# Nanobody mutations at a mobilization protein interface

The target is a mobilization protein from Pseudomonadota.

Target sequence: MATLEQQLAELEQKTARLKDKIKKQDTAEKVVIGGMMLAYARKNPNNAKRLLELMQTELREQDLKRVQRAVSELNLVVGNAELASIGNHQGGNYANT

Starting nanobody, numbered sequentially like the target: QVQLQESGGGLVQAGGSLRLSCAASERISGKGVMGWFRQGPGKEREFAAAILTRVGLTYYADSVKGRFTISRDNDKNTVYLQMNSLKPDDTAVYYCAAARTPRPELIESEEGYDYWGQGTQVTVSS

Backbone model:
């Protein structure tokens, strides 16, 4: 067995371990930022509206399918604020879905 | 090229309801915006309602909030405008409009839309 072949295998193994660590860190950062953005949007209907506008234009189709629960929640945040801004409520008929 | 076809206009008594439909000839609903503008007699065309077709976010002019509801059926490339509690002031030609790429700051402006339907007349009698 050539020592050069052994050295190559060791570098490949170290490289694989570092790539895995980088990927785990990247995933953790995405979760934190995503959670922050959703919390920010829940607190203010204008922020919810802005996030929905970004999701409309920037999300890939496969990603949009995966976040439908969040889309529905953010639309409720915006819709509840819209109802509050209409003034007198006279026994509303909620829109049919 | 996108063609928009409105339907559902007509004559209705004040307090009544009407539902407009607008069908697009191809897929705008994937990334686009569709909406409704109206032009009353002697008036300029004004924004009524719009919807971002992927996420379902809706926009309404103050004059129609609480009375009009916009919705979409992406499978049919169609949007609907449910108009309740109609007033004589709602009398207008209603135009469907669409764009493939919405610009949020222009959603309520004619400049935000690239495609326009021929219009459908809505007349509300007192």

All structures and binding changes here are computed predictions, with no measurement to confirm them.

## CDR2 and its surroundings

Problem: The starting binder is the reference. Its V55 packs against target L52, M55 and Q56, and its L57 against target K49, L52, E53 and V78. Does V55A/L57D bind more tightly or more loosely?

Solution: Far more loosely, by prediction, with no reliable pose. Shrinking one hydrophobic side chain and charging another probably undermines the packing. Mutations carry forward only when a mutant becomes the reference, so these are dropped.

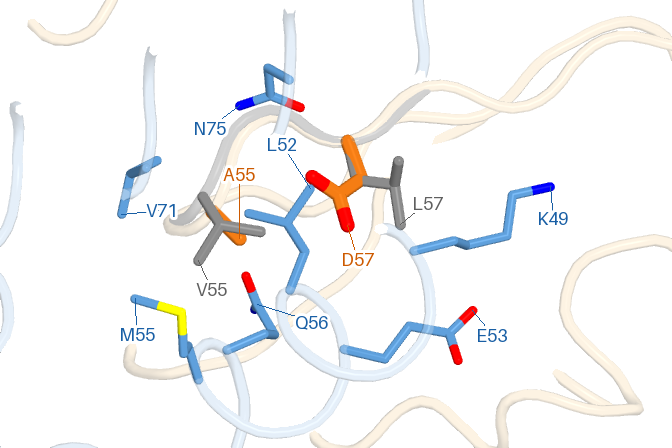
V55A/L57D on the reference pose near target L52, M55 and Q56, with old side chains gray, new ones orange and target residues blue. Here and below, any dashes link polar atoms that lie close in one sampled model; only those that persist from model to model count as bonds in the text.

Problem: Binder T53 grazes target Q56. Binder R54 hydrogen-bonds to target Q56 and L59, packs against Q56 and L64, and forms a salt bridge with E61. What would you expect from T53N/R54L?

Solution: Expect stronger binding; this mutant becomes the reference. N53 still only grazes the target. Leucine keeps a backbone bond to target Q56 and packs against Q56, L59, E61 and L64, while binder G30 gains a backbone bond to target E61. Nonpolar packing may outweigh the salt bridge, though neither mutation is tested alone.

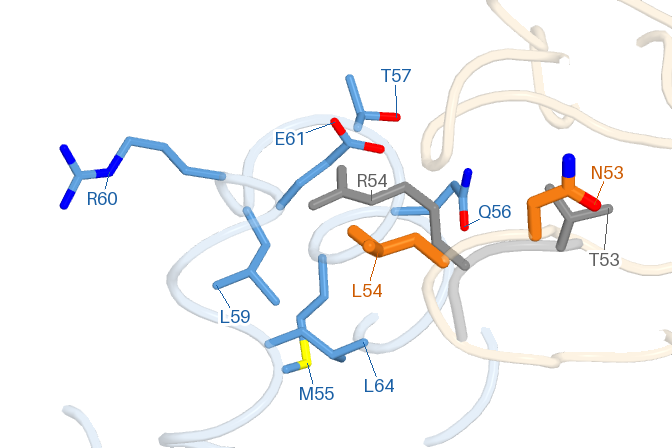
T53N/R54L near target Q56, L59, E61 and L64.

Problem: Binder N53 brushes target Q56, and binder G56 brushes target N75. In which direction does N53S/G56N push binding?

Solution: Steeply downward, in the model. Both positions remain marginal, but the pose shifts, taking binder L54 from target Q56 and L59 toward K65 and Q68. Glycine may permit a loop shape that asparagine disturbs.

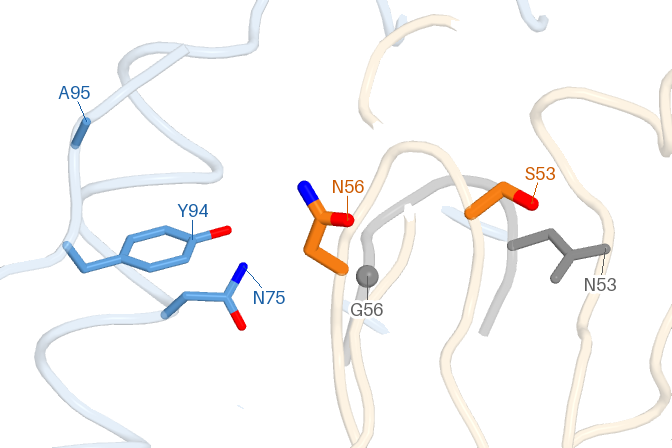
N53S/G56N near target N75.

Problem: Binder G30 bonds through its backbone to target E61, beside the patch binder L54 covers. Does G30A/L54F bind more tightly than the reference?

Solution: No; predicted binding is weaker. A30 bonds to target Q56 instead, and F54 trades target L59 and E61 for V67 and V71. The ring may be too bulky for leucine's place.

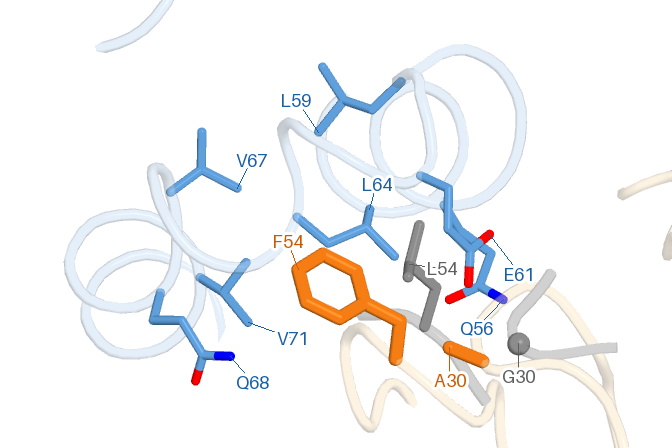
G30A/L54F near target Q56, L64, V67 and V71.

## CDR2 and the loops on either side

Problem: Binder Y59 packs against target K49 and hydrogen-bonds to E53, which binder P104 also touches. Is Y59N/P104A likely to strengthen binding?

Solution: No, it is predicted to weaken it. N59 keeps the hydrogen bond and A104 touches target E53 and L54, but binder positions 57 and 59 both lose target K49. Tyrosine's ring may support this edge of the interface.

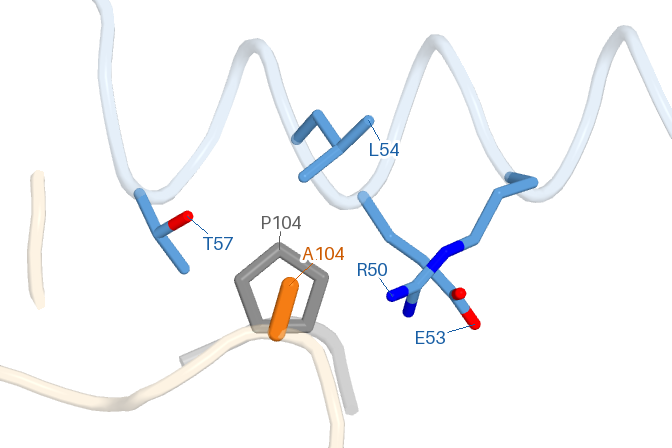
P104A near target E53 and L54, with the old binder overlaid on the new pose.

Problem: Binder R27 forms a salt bridge with target E61, and binder L57 lies against target L52 and V78. Does R27W/L57E reduce binding?

Solution: Yes, the prediction falls sharply, and no dependable pose emerges. The mutant gives up a favorable charge and puts an acid where target E53 could repel it.

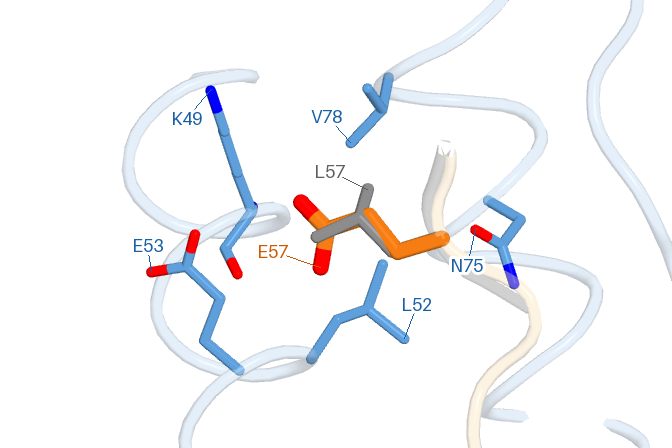
L57E on the reference pose near target L52, E53 and V78.

Problem: Binder L54 covers target L59 and L64, and binder V55 covers target L52 and M55. Does L54K/V55H bind more tightly or more loosely?

Solution: Much more loosely, the model predicts, leaving the pose uncertain. Charged lysine and bulky, polar histidine probably suit these nonpolar surfaces poorly.

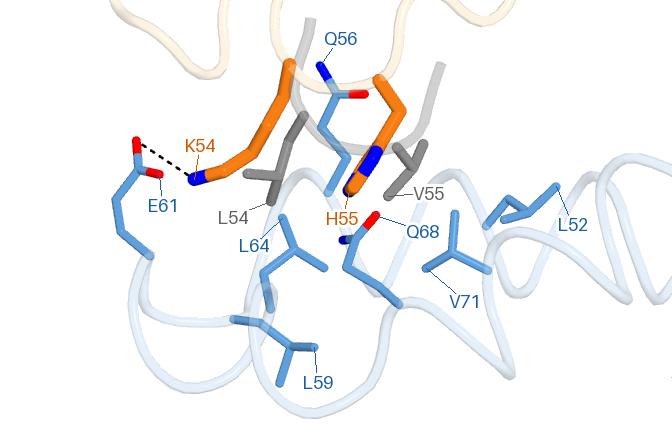
L54K/V55H near target L52, Q56, L59 and L64.

Problem: Binder G30 and L54 both contact target E61, with L54 also reaching Q56, L59 and L64. What would you expect from G30Q/L54I?

Solution: Expect much weaker binding. The pose moves, Q30 packs against target E61 without the backbone bond, and I54 retains only target L64. Isoleucine branches nearer the backbone than leucine, so shape may matter as much as hydrophobicity.

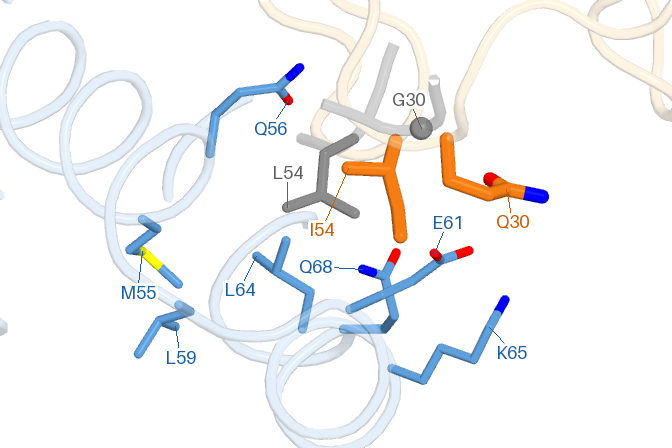
G30Q/L54I near target Q56, E61 and L64.

Problem: Binder V55 sits against target L52, M55 and Q56, with backbone bonds to Q56 and N75. Binder Y59 meets target K49 and E53. Which way does V55I/Y59H push binding?

Solution: Far downward, by prediction, without a settled pose. Valine's site may lack room for another carbon, or histidine may replace tyrosine poorly.

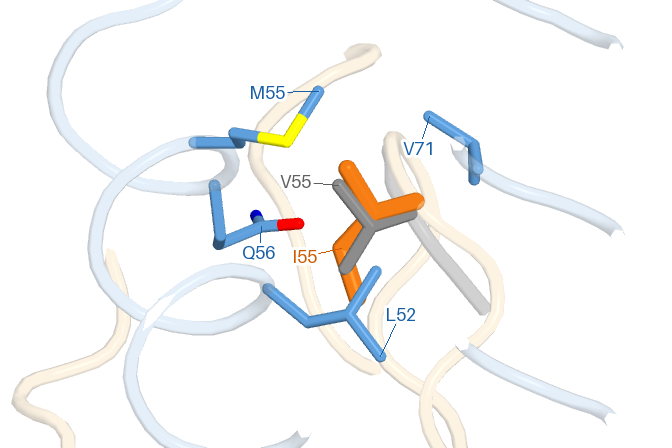
V55I near target L52, M55 and Q56.

Problem: Binder K31 hydrogen-bonds to target Q56 and T57 and packs against T57. Binder P104 touches target E53. Does K31I/P104T bind more tightly than the reference?

Solution: No; modelled binding is weaker. T104 still touches target E53, but I31 makes no lasting contact, and the shifted pose pulls binder G30 and L54 off target E61. Lysine's long, polar side chain may help position CDR1.

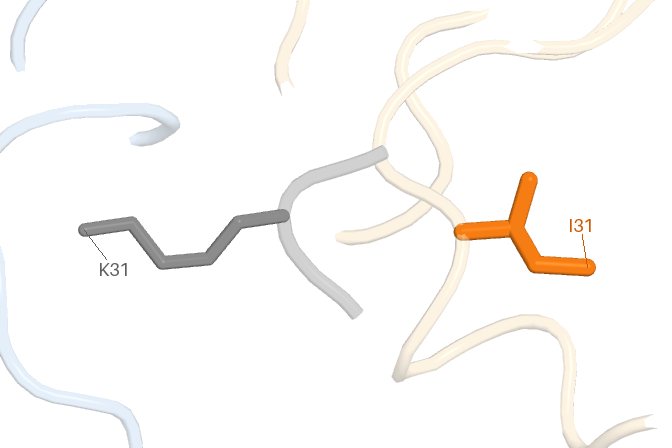
K31I, with the old binder overlaid on the new pose and no target residue close enough to draw.

Problem: Binder L54 packs around target L64, and binder L57 against target L52 and V78. Is L54M/L57Q likely to strengthen binding?

Solution: No, a large loss is predicted, and no convincing pose is found. Flexible methionine and polar glutamine probably fill these sites less well than leucine.

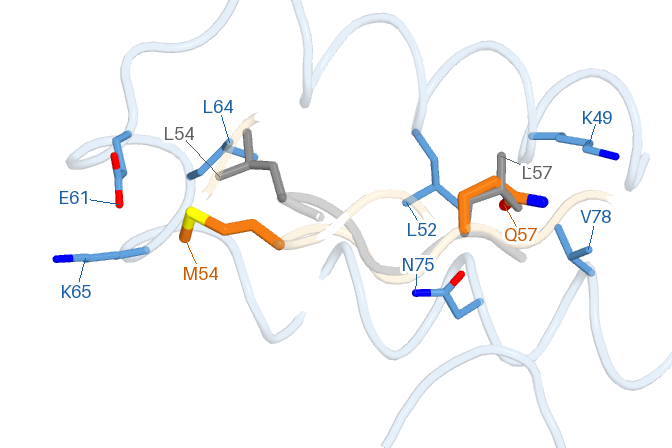
L54M/L57Q near target L52, L64 and V78.

Problem: Binder R27 pairs with target E61, and binder Y59 contacts target K49 and E53. Does R27L/Y59G reduce binding?

Solution: Yes, predicted binding falls. Neither new residue holds a contact, and binder P104 loses target E53. New hydrogen bonds from binder G30 and K31 apparently cannot compensate.

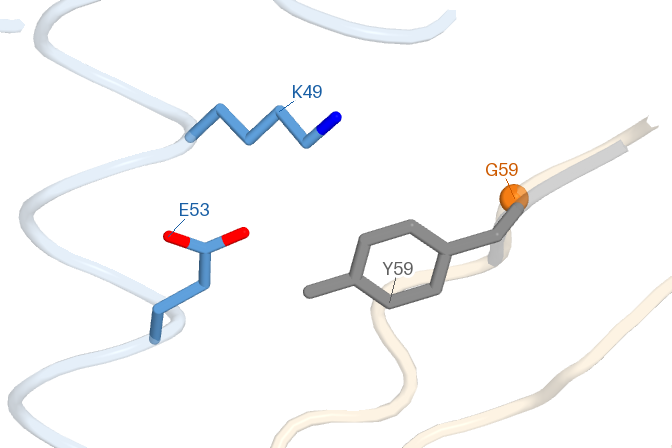
Y59G near target K49 and E53.

## The loops around target Q56

Problem: In CDR3, binder P102 skims target Q56, while binder E105 has no lasting contact. Does P102S/E105S bind more tightly or more loosely?

Solution: More tightly, by prediction, and this mutant becomes the reference. S102 hydrogen-bonds to target Q56, while S105 stays clear. Binder S29, G30 and K31 gain bonds to target E61, Q56 and L59, respectively. Serine offers bonding groups that proline lacks, though removing an acid may also help.

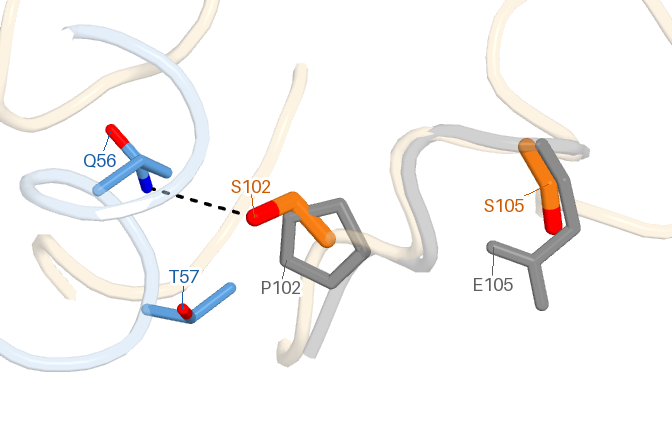
P102S/E105S near target Q56 and T57.

Problem: Binder V55 and L57 share target L52, with V55 also against Q56 and L57 against V78. What would you expect from V55H/L57F?

Solution: Expect far weaker binding, with no trustworthy pose. Two rings may overcrowd a surface that fits smaller aliphatic side chains.

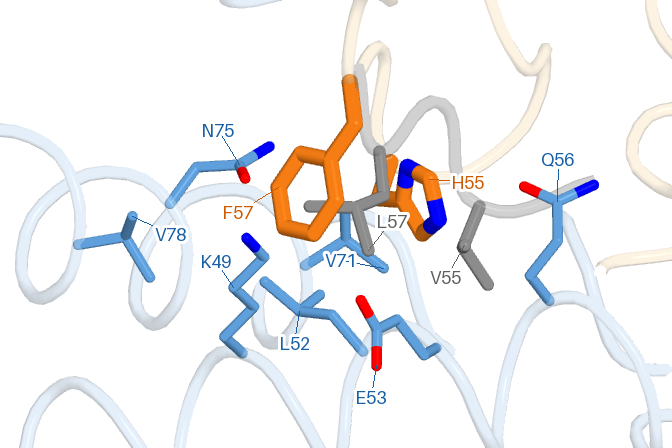
V55H/L57F near target L52, Q56 and V78.

Problem: The same binder pair covers nonpolar target L52, M55 and V78. In which direction does V55T/L57Q push binding?

Solution: Sharply downward in the prediction, and the pose is unresolved. Threonine resembles valine in shape, so added polarity at either position is a plausible cause.

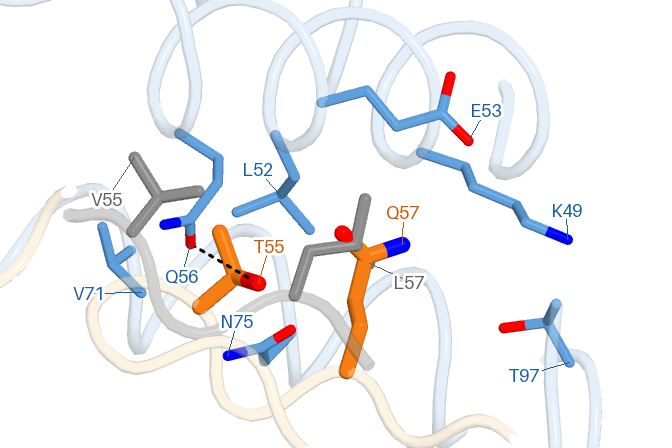
V55T/L57Q near target K49, L52 and Q56.

Problem: Binder G32 and L54 both make backbone bonds to target Q56, and L54 packs against target L59, E61 and L64. Does G32E/L54G bind more tightly than the reference?

Solution: No; computed binding is much weaker. Both new residues merely graze the target, and binder S29 and G30 lose their hydrogen bonds. Glycine leaves leucine's site empty, and glutamate may crowd CDR1.

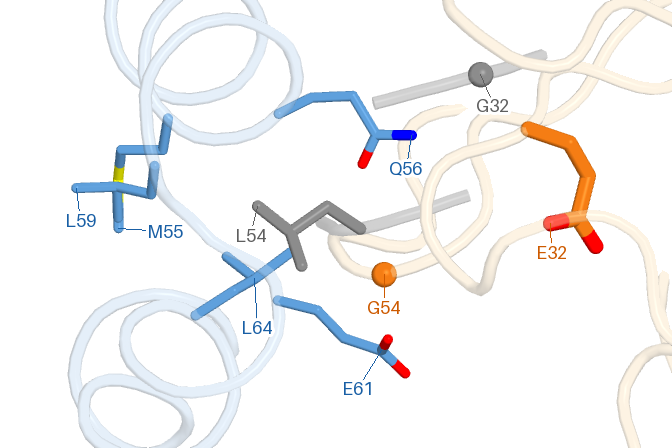
G32E/L54G near target Q56, L59 and L64.

Problem: Binder L54 rests on target Q56, L59, E61 and L64, while binder S105 has no regular partner. Is L54R/S105E likely to strengthen binding?

Solution: No, predicted binding weakens. E105 makes no lasting contact. R54 bonds to target Q56 and L59 but forms no salt bridge, and binder S29 and G30 lose target E61. Arginine may displace CDR1 there.

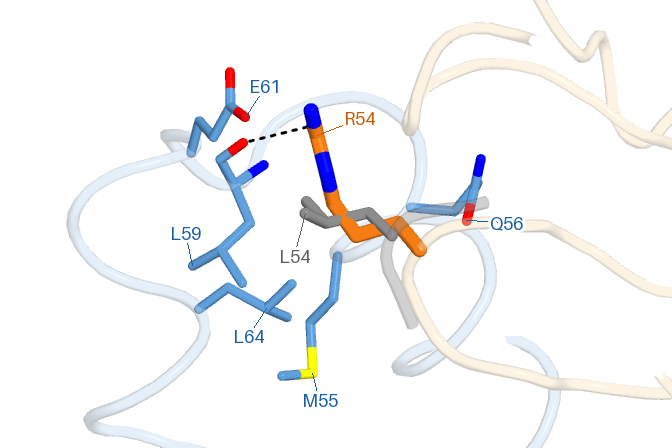
L54R near target Q56, L59, E61 and L64.

Problem: Binder L54 packs against target Q56 and its neighbors, and binder S102 hydrogen-bonds to target Q56. Does L54R/S102P reduce binding?

Solution: Yes, greatly, by prediction. R54 bonds to the target backbone at Q56, L59 and R60 but leaves L64. P102 loses contact, and binder S29 and G30 again lose target E61. The steeper fall than with L54R/S105E suggests that serine matters more at 102 than at 105.

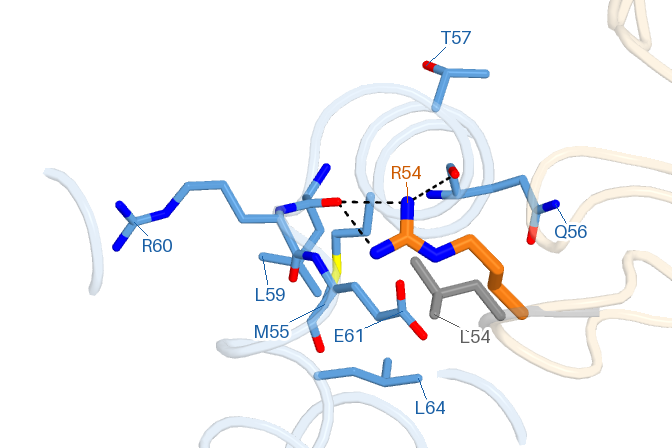
L54R near target Q56, L59 and R60.

## What the target wants

The best design carries T53N/R54L/P102S/E105S. Its predicted binding is far stronger than that of the starting nanobody, with moderate confidence in the interface.

Final sequence: QVQLQESGGGLVQAGGSLRLSCAASERISGKGVMGWFRQGPGKEREFAAAILNLVGLTYYADSVKGRFTISRDNDKNTVYLQMNSLKPDDTAVYYCAAARTSRPSLIESEEGYDYWGQGTQVTVSS

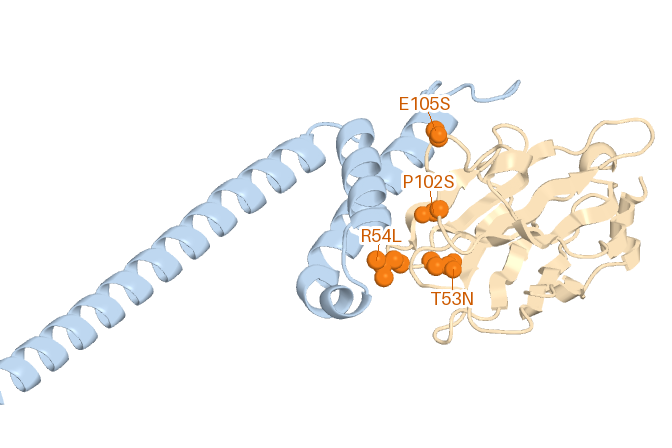
The final complex, with the target pale blue, the binder pale orange and the mutated side chains as orange spheres.

The predictions favor a closely fitted hydrophobic CDR2: leucine at 54 against target L59 and L64, valine at 55 against target L52 and M55, and leucine at 57 against target L52 and V78. Binder Y59 adds a ring against target K49 and a hydrogen bond to E53, which binder P104 also touches.

Around this core, they favor hydrogen bonds to target Q56, T57, L59 and E61, supplied by binder residues 29 to 32, largely through the backbone, and by a small polar serine at 102.

They disfavor charge, polarity or altered shape at binder 54, 55 and 57, replacing Y59 or K31, and adding side chains at G30, G32 or G56. Because every mutant changes two positions, each single-residue preference remains an inference.